Q: The site on this target, a DUF488 family protein from the Terrabacteria group, is crowded with arginine and lysine, whose positive tips sit on long hydrocarbon stems. What should an antibody Fv set against such a surface?

The target is: MTSTQVRVQRVYDTRRADGGARVLVDRVWPRGISKKDLHLDDWNSDVAPSSGLRKWYGHDPGKFAEFRRRYHAELREPNARQALERLLDQARDGVLVLLTATKDVEHSHAAVLADLLQR

The starting design is: VH: QVQLVQSGAEVKKPGSSVKVSCKASGYTSTNYFISWVRQAPGQGLEYLGIITSESGSPNYNEKFKGRVTITADKSTSTAYMELSSLRSEDTAVYYCAREDFNDYDYPSDFDVWGQGTMVTVSS VL: DVVMTQSPLSLPVTLGQPASISCRSSQSLVDEDGDNQLYWFQQRPGQSPRRLIYKASNRDSGVPDRFSGSGSGTDFTLKISRVEAEDVGVYYCMQRLGMPDTFGQGTKLEIK

Backbone model:
Amino acid sequence: MTSTQVRVQRVYDTRRADGGARVLVDRVWPRGISKKDLHLDDWNSDVAPSSGLRKWYGHDPGKFAEFRRRYHAELREPNARQALERLLDQARDGVLVLLTATKDVEHSHAAVLADLLQR
Amino acid sequence: QVQLVQSGAEVKKPGSSVKVSCKASGYTSTNYFISWVRQAPGQGLEYLGIITSESGSPNYNEKFKGRVTITADKSTSTAYMELSSLRSEDTAVYYCAREDFNDYDYPSDFDVWGQGTMVTVSS
Amino acid sequence: DVVMTQSPLSLPVTLGQPASISCRSSQSLVDEDGDNQLYWFQQRPGQSPRRLIYKASNRDSGVPDRFSGSGSGTDFTLKISRVEAEDVGVYYCMQRLGMPDTFGQGTKLEIK
Repeated sequence: MTSTQVRVQRVYDTRRADGGARVLVDRVWPRGISKKDLHLDDWNSDVAPSSGLRKWYGHDPGKFAEFRRRYHAELREPNARQALERLLDQARDGVLVLLTATKDVEHSHAAVLADLLQR
Repeated sequence: QVQLVQSGAEVKKPGSSVKVSCKASGYTSTNYFISWVRQAPGQGLEYLGIITSESGSPNYNEKFKGRVTITADKSTSTAYMELSSLRSEDTAVYYCAREDFNDYDYPSDFDVWGQGTMVTVSS
Repeated sequence: DVVMTQSPLSLPVTLGQPASISCRSSQSLVDEDGDNQLYWFQQRPGQSPRRLIYKASNRDSGVPDRFSGSGSGTDFTLKISRVEAEDVGVYYCMQRLGMPDTFGQGTKLEIK
């Protein structure tokens, strides 16, 4: 009964036929993708981790637990919290697809967001 | 150790097509971008488009849309650029170049260019 | 498209003297991270281009420290503190904020 209503997908995945809202959650626009090619309902850059946190993390899986803790703290700040609330509203309205350019999706900020949104 | 080797020079007639290949060697990763750039004799650089090795979905400079086709073959680590309806102003050296993003937030240390392919369009 | 304008287009320099190349964009190149999406390339005679500077001020691996980049927003500068004979060639700025990538016209550096 509690089927996943939040999905994470890389922007470079060729499978684009999908119901629901498609929201880019990266701070920076993905390289090599035009806006015409990426069917996108929203670009929620304010929900993405800060530049400092992202550079510290360097997508090192060994740092993921600490990254998650610091990212949760960032999501409590006013701008990020408002951005997260928009995602929560979108998830309530149906299927929500979080789009990211991050290569290691399982150790990405998008994975952290998906876990939060499904609670 | 990482190299991009392009196909040889071509002489073409107006109205025809040319297809330039760009073979990558020395790579261990399949996640990279191949960009295509040209340079007319005595002129500057002009961007044609980009393709990701992962999706095979190209993005083009609108100036060339409809005439340029960029493709990739993962099995041979080769990208292709085809330019149709050739005109004399298409005479140029055509370069491929690679970007290897392991993290979308940082450019890679690799900025590898092919040796260039001279395409001459002459009647 | 973002228009990139370089000056000068021709730069004769005496060996050992500094050189400075300006690049101006038609719009801000600051991305959502606060990084400037501005790149400098060198093309030696008869060779393919080589990236020198990424994100306005960061030298690529193997680039001599006499090369430096600076600037932000719409105005950028490449400096060579002391020009050497091997520095002869054409220098291009390029933006990567969005598609398509666009280049400046190039600055031809020559030894006088």

A: That takes weighing position by position. Every gain, loss and tie here is a computational estimate, as is every structure; none is measured. Binder residues carry VH or VL, and all others belong to the target. Numbering runs sequentially along each chain, without an antibody scheme.

Q: VL Asp33 forms a salt bridge with target Arg54, hydrogen bonds to Ser51 and rests against Val28. Is the binder improved by VL D33H?

A: It appears not; predicted binding worsens sharply. The candidate cannot be placed reliably on the target, so its contacts are unknown. Presumably a larger, mostly neutral ring cannot replace a carboxylate that serves both Arg54 and Ser51.

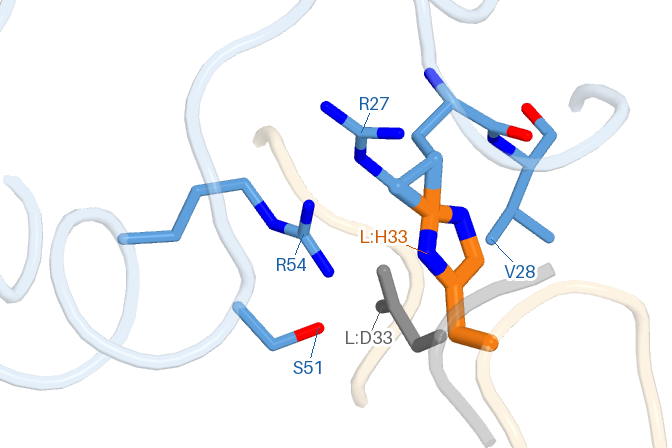
VL D33H is shown with the old side chain in gray, the new in orange, and target Arg27, Val28, Ser51 and Arg54 in blue. Throughout, dashed lines are the polar contacts of just the one model drawn; the description keeps to bonds found in a majority of the models.

Q: VH Tyr106 has no lasting contact with the target. Does VH Y106W weaken the interaction?

A: No, the modelled interaction is essentially unaffected, and the start remains the running best. Tryptophan finds no steady partner either, which probably explains the tie. Nearby, VH Tyr104 gains contact with His59, while VH Asp105 loses its salt bridge to Arg54.

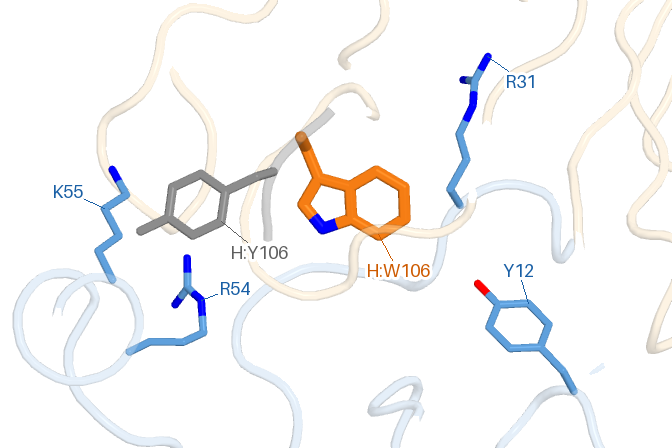
VH Y106W is shown with target Tyr12, Arg31, Arg54 and Lys55.

Q: VH Tyr104 lies against target Asp26, Val28 and Arg54. Is VH Y104N predicted to be the better binder?

A: No, it is predicted comparable, so tyrosine stays. Asparagine still touches Val28 and hydrogen bonds to the backbone of Val28 and Trp29. Those bonds may make up for the lost ring.

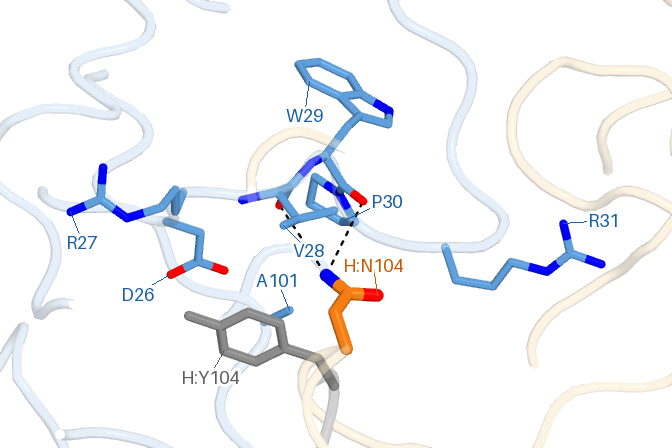
VH Y104N appears with target Asp26, Val28, Trp29 and their neighbors.

Q: VL Glu32, in CDR-L1, leans on target Arg27 and Trp43. Is VL E32N an upgrade over the running best?

A: Yes, it's a predicted upgrade and is carried forward. Asparagine stays against Arg27 and hydrogen bonds to its backbone, although VL Asp35 loses a salt bridge to Lys55. The glutamate makes no salt bridge with Arg27, so a short amide able to donate a hydrogen bond seems more useful here than a charge.

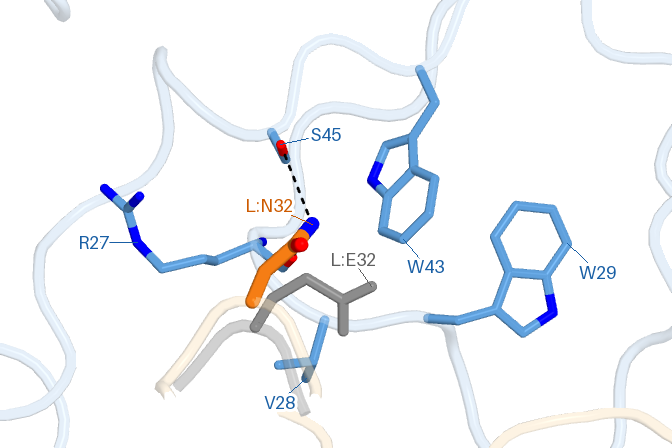
VL E32N is drawn with target Arg27, Trp43 and Ser45.

Q: VH Asn59 hydrogen bonds to the backbone of target Gly32 and touches Gly32 and Ile33, while VL Asp31 meets Val28. Is VH N59Y + VL D31L a poorer binder than the running best?

A: Yes, it is predicted poorer, and both swaps are dropped. Tyrosine touches Gly32 without the hydrogen bond, and leucine still meets Val28. The binder shifts: VH Tyr47 gains a hydrogen bond to Arg31, but VH Ile50 loses its packing against Gly32, VL Asn32 against Arg27, and VL Asp33 against Val28. These losses may explain the decline, though neither swap can be singled out.

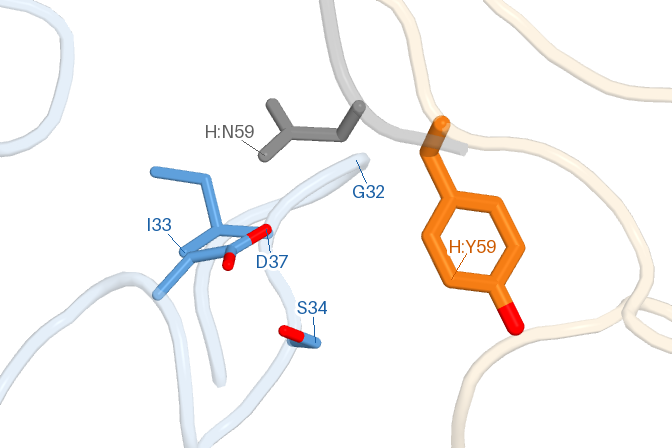
VH N59Y is shown with target Gly32, Ile33, Ser34 and Asp37.

Q: VL Asn32 touches target Arg27 and bonds to its backbone. In the model, does VL N32W tighten or loosen the complex?

A: It loosens the modelled complex. Tryptophan lies against Arg27 without the hydrogen bond, and the binder moves. VL Asp35 regains its bridge to Lys55, while VH Asp103 slips off His59 and VL Asp33 off Val28. Extra bulk is apparently a poor trade for the backbone bond.

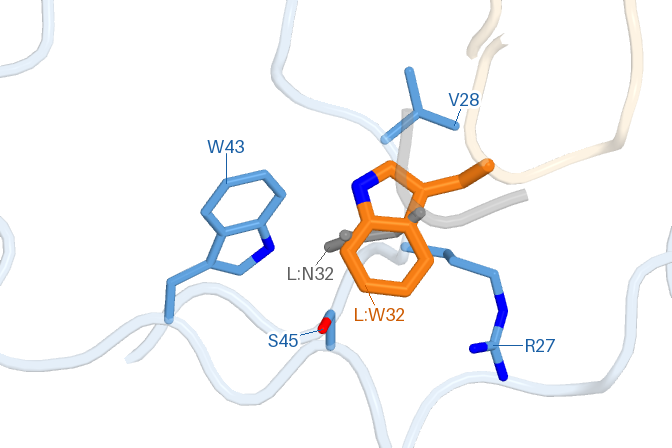
VL N32W appears with target Arg27, Val28, Trp43 and Ser45.

Q: Is the binder improved by VL N32Y, which replaces that same asparagine at Arg27?

A: It appears not; computed binding worsens, so asparagine stays. Tyrosine touches Arg27 and Ser45, and VL Asp33 gains a hydrogen bond to Ser51. Like glutamate and tryptophan, however, tyrosine lacks the bond to the Arg27 backbone, which is probably what sets asparagine apart.

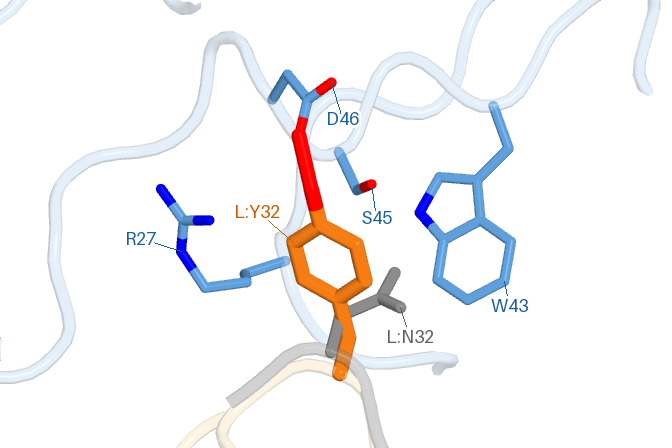
VL N32Y is drawn with target Arg27, Trp43, Ser45 and Asp46.

Q: VH Asp103 touches target His59, Thr102 and Lys103 and hydrogen bonds to the Lys103 backbone. Does VH D103S + VL N32W, which also replaces the asparagine bonded to Arg27, weaken the interaction?

A: Yes, it greatly weakens the predicted interaction. Serine only grazes His59. Tryptophan contacts Arg27, Val28 and Arg54, and its backbone bonds to Ser51. VL Asp35 regains Lys55, and VL Asp33 loses Val28. The drop exceeds that of VL N32W alone, perhaps because the bonds to the Arg27 and Lys103 backbones disappear together.

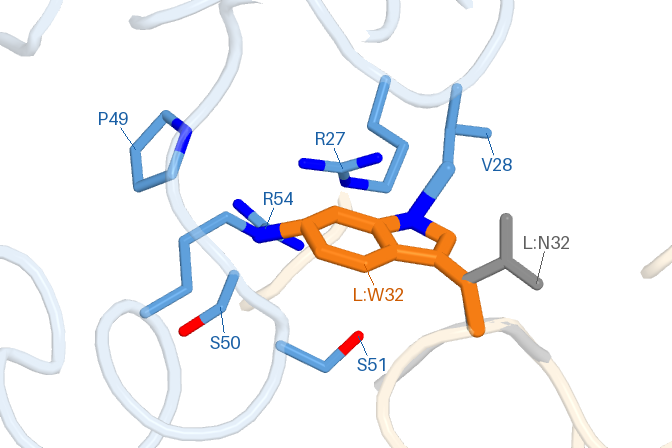
VL N32W is shown with target Arg27, Val28, Ser51 and Arg54, the old binder laid onto the new pose.

Q: VH Ile50 sits against target Arg31 and Gly32, and VL Asp101 forms a salt bridge with Arg31. Is VH I50F + VL D101E predicted to be the better binder?

A: No, it is predicted far worse. Glutamate keeps the bridge and VL Asp35 regains Lys55, but phenylalanine touches only Gly32. Lost packing around Arg31 is a plausible cause, though the longer acid may share the blame.

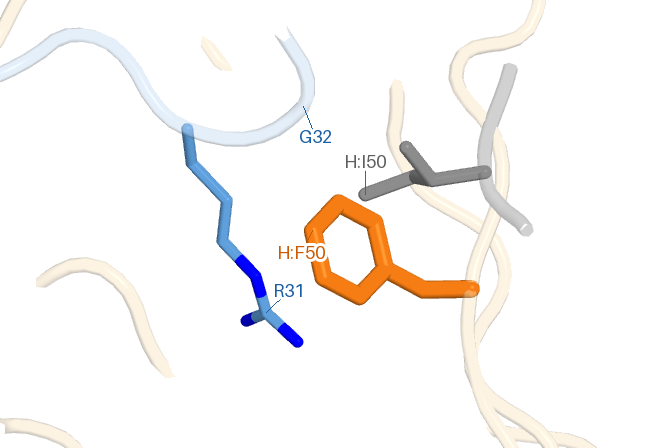
VH I50F appears with target Arg31 and Gly32.

Q: Back to VH Asp103, which lies against target His59, Thr102 and Lys103. Is VH D103N an upgrade over the running best?

A: No, it's a predicted sideways move, and aspartate stays. Asparagine still touches His59 and Thr102 and keeps the bond to the Lys103 backbone, suggesting that the negative charge adds little here.

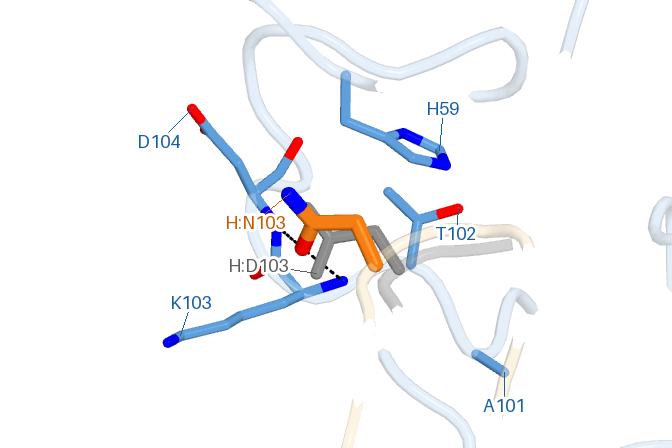
VH D103N is drawn with target His59, Thr102 and Lys103.

Q: VH I50W replaces only the isoleucine against target Arg31 and Gly32. Is this candidate a poorer binder than the running best?

A: Yes, it is expected to bind more poorly. Tryptophan, like phenylalanine, keeps Gly32 and loses Arg31. A compact, branched side chain seems to fit beside that arginine better than a broad ring.

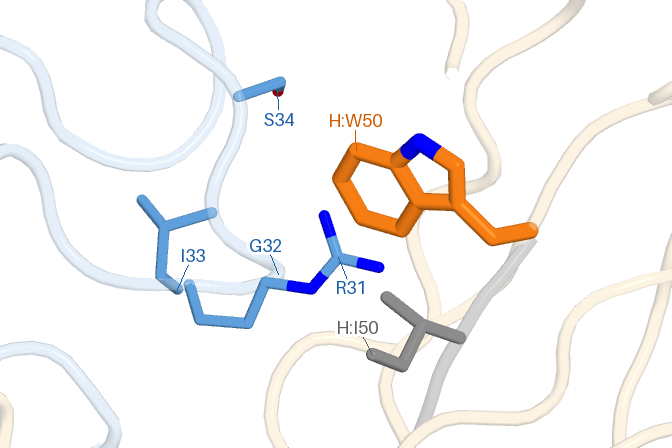
VH I50W is shown with target Arg31, Gly32, Ile33 and Ser34.

Q: VL Arg96, in CDR-L3, touches target Arg31, with their positive charges close together. In the model, does VL R96I tighten or loosen the complex?

A: It tightens the modelled complex, and this candidate becomes the running best. Isoleucine keeps the contact with Arg31, and VH Asn59 gains a hydrogen bond to Asp37. The likely benefit is that repulsion disappears while nonpolar packing remains.

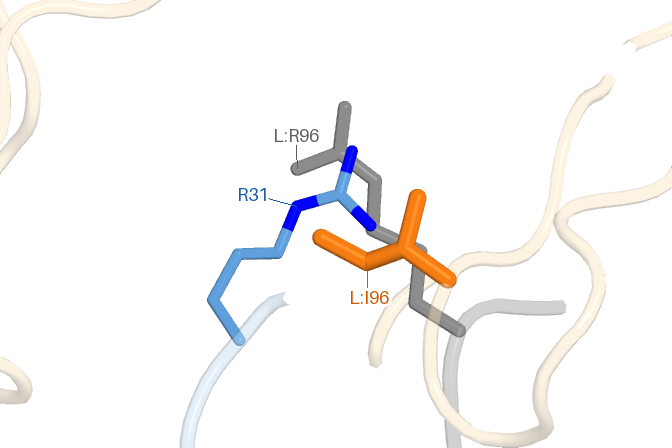
VL R96I appears with target Arg31.

Q: VH Thr52 rests on target Tyr12, and VL Gly98 has no steady partner. Is the binder improved by VH T52L + VL G98E?

A: It appears so in the predictions, and both swaps are kept. Leucine stays on Tyr12, the new glutamate forms a salt bridge with Lys35, and VH Glu54 gains contact with Lys103. A greasier partner for the ring and an added charge pair could each help, but their contributions cannot be separated.

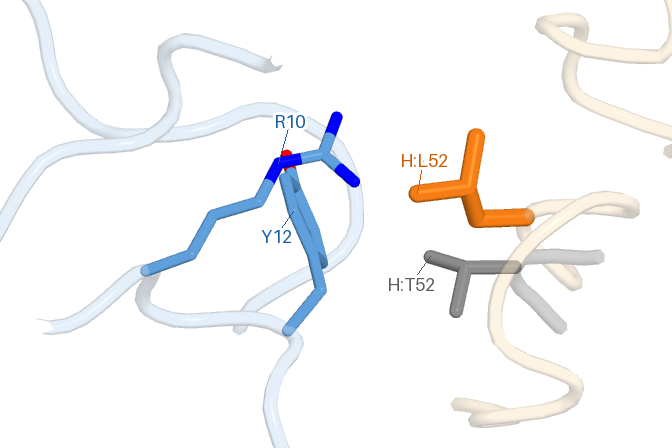
VH T52L is drawn with target Arg10 and Tyr12.

Q: In this running best, VH Asp103 touches only target His59. Does VH D103S on its own weaken the interaction?

A: No, the computed interaction is essentially unaffected, and the swap is not kept. Serine just brushes His59, but there seems little to lose. Its earlier pairing with VL N32W may owe its steep drop to the combination, or to the aspartate's fuller contacts in that design.

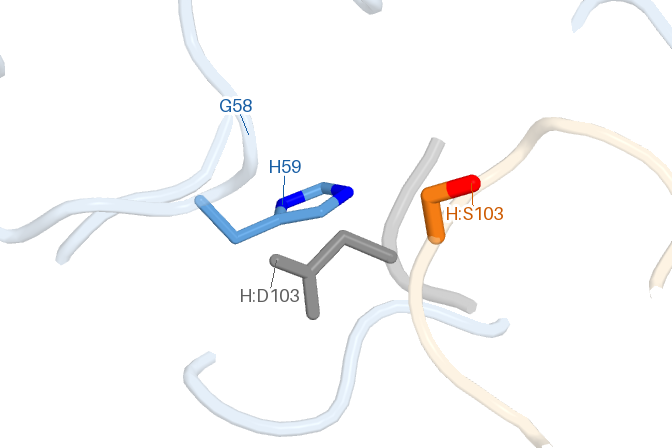
VH D103S is shown with target Gly58 and His59.

Q: VH Tyr104 now lies against target Arg54, His59 and His109, with hydrogen bonds to Thr102 and His109. Is VH Y104T predicted to be the better binder?

A: No, it is predicted comparable, so tyrosine remains. Threonine retains only the contact with Arg54. The contacts do not explain why giving up so much costs so little.

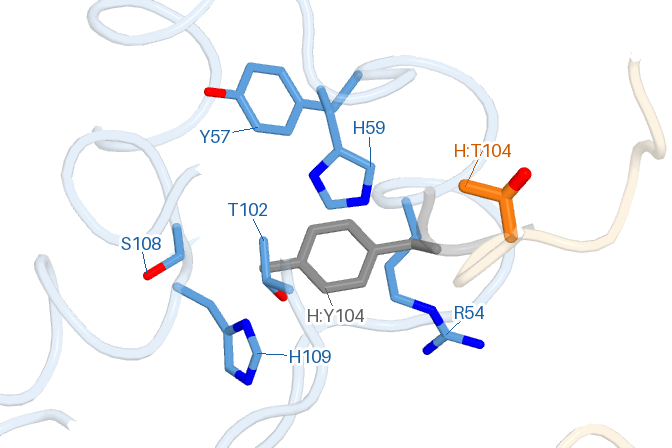
VH Y104T appears with target Arg54, His59, Thr102 and His109.

Q: Which candidate is best overall?

A: The one carrying VH T52L + VL E32N + VL R96I + VL G98E. It is predicted to bind far better than the start, and its interface is modelled with confidence.

Its sequence is: VH: QVQLVQSGAEVKKPGSSVKVSCKASGYTSTNYFISWVRQAPGQGLEYLGIILSESGSPNYNEKFKGRVTITADKSTSTAYMELSSLRSEDTAVYYCAREDFNDYDYPSDFDVWGQGTMVTVSS VL: DVVMTQSPLSLPVTLGQPASISCRSSQSLVDNDGDNQLYWFQQRPGQSPRRLIYKASNRDSGVPDRFSGSGSGTDFTLKISRVEAEDVGVYYCMQILEMPDTFGQGTKLEIK

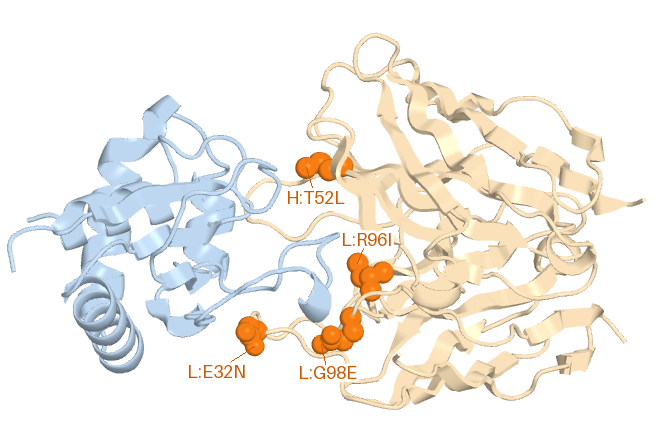
The whole final complex is shown with the target in pale blue, the binder in pale orange, and side chains that differ from the start as orange spheres.

Q: What does this target want from a binder?

A: The predictions favor acids where they can pair directly with a target charge: VH Glu99 and VL Asp101 with Arg31, VL Asp33 with Arg54, VH Glu54 with Arg10, and VL Glu98 with Lys35. They favor aliphatic side chains alongside, with VH Ile50 and VL Ile96 against Arg31 and possibly VH Leu52 on Tyr12. Small amides suit VL position 32, for the Arg27 backbone, and perhaps VH position 59.

They disfavor a positive charge beside Arg31, aromatic rings at VH 50 or VL 32, and histidine in place of VL Asp33. VH positions 103, 104 and 106 tolerate the single swaps described, with no predicted gain.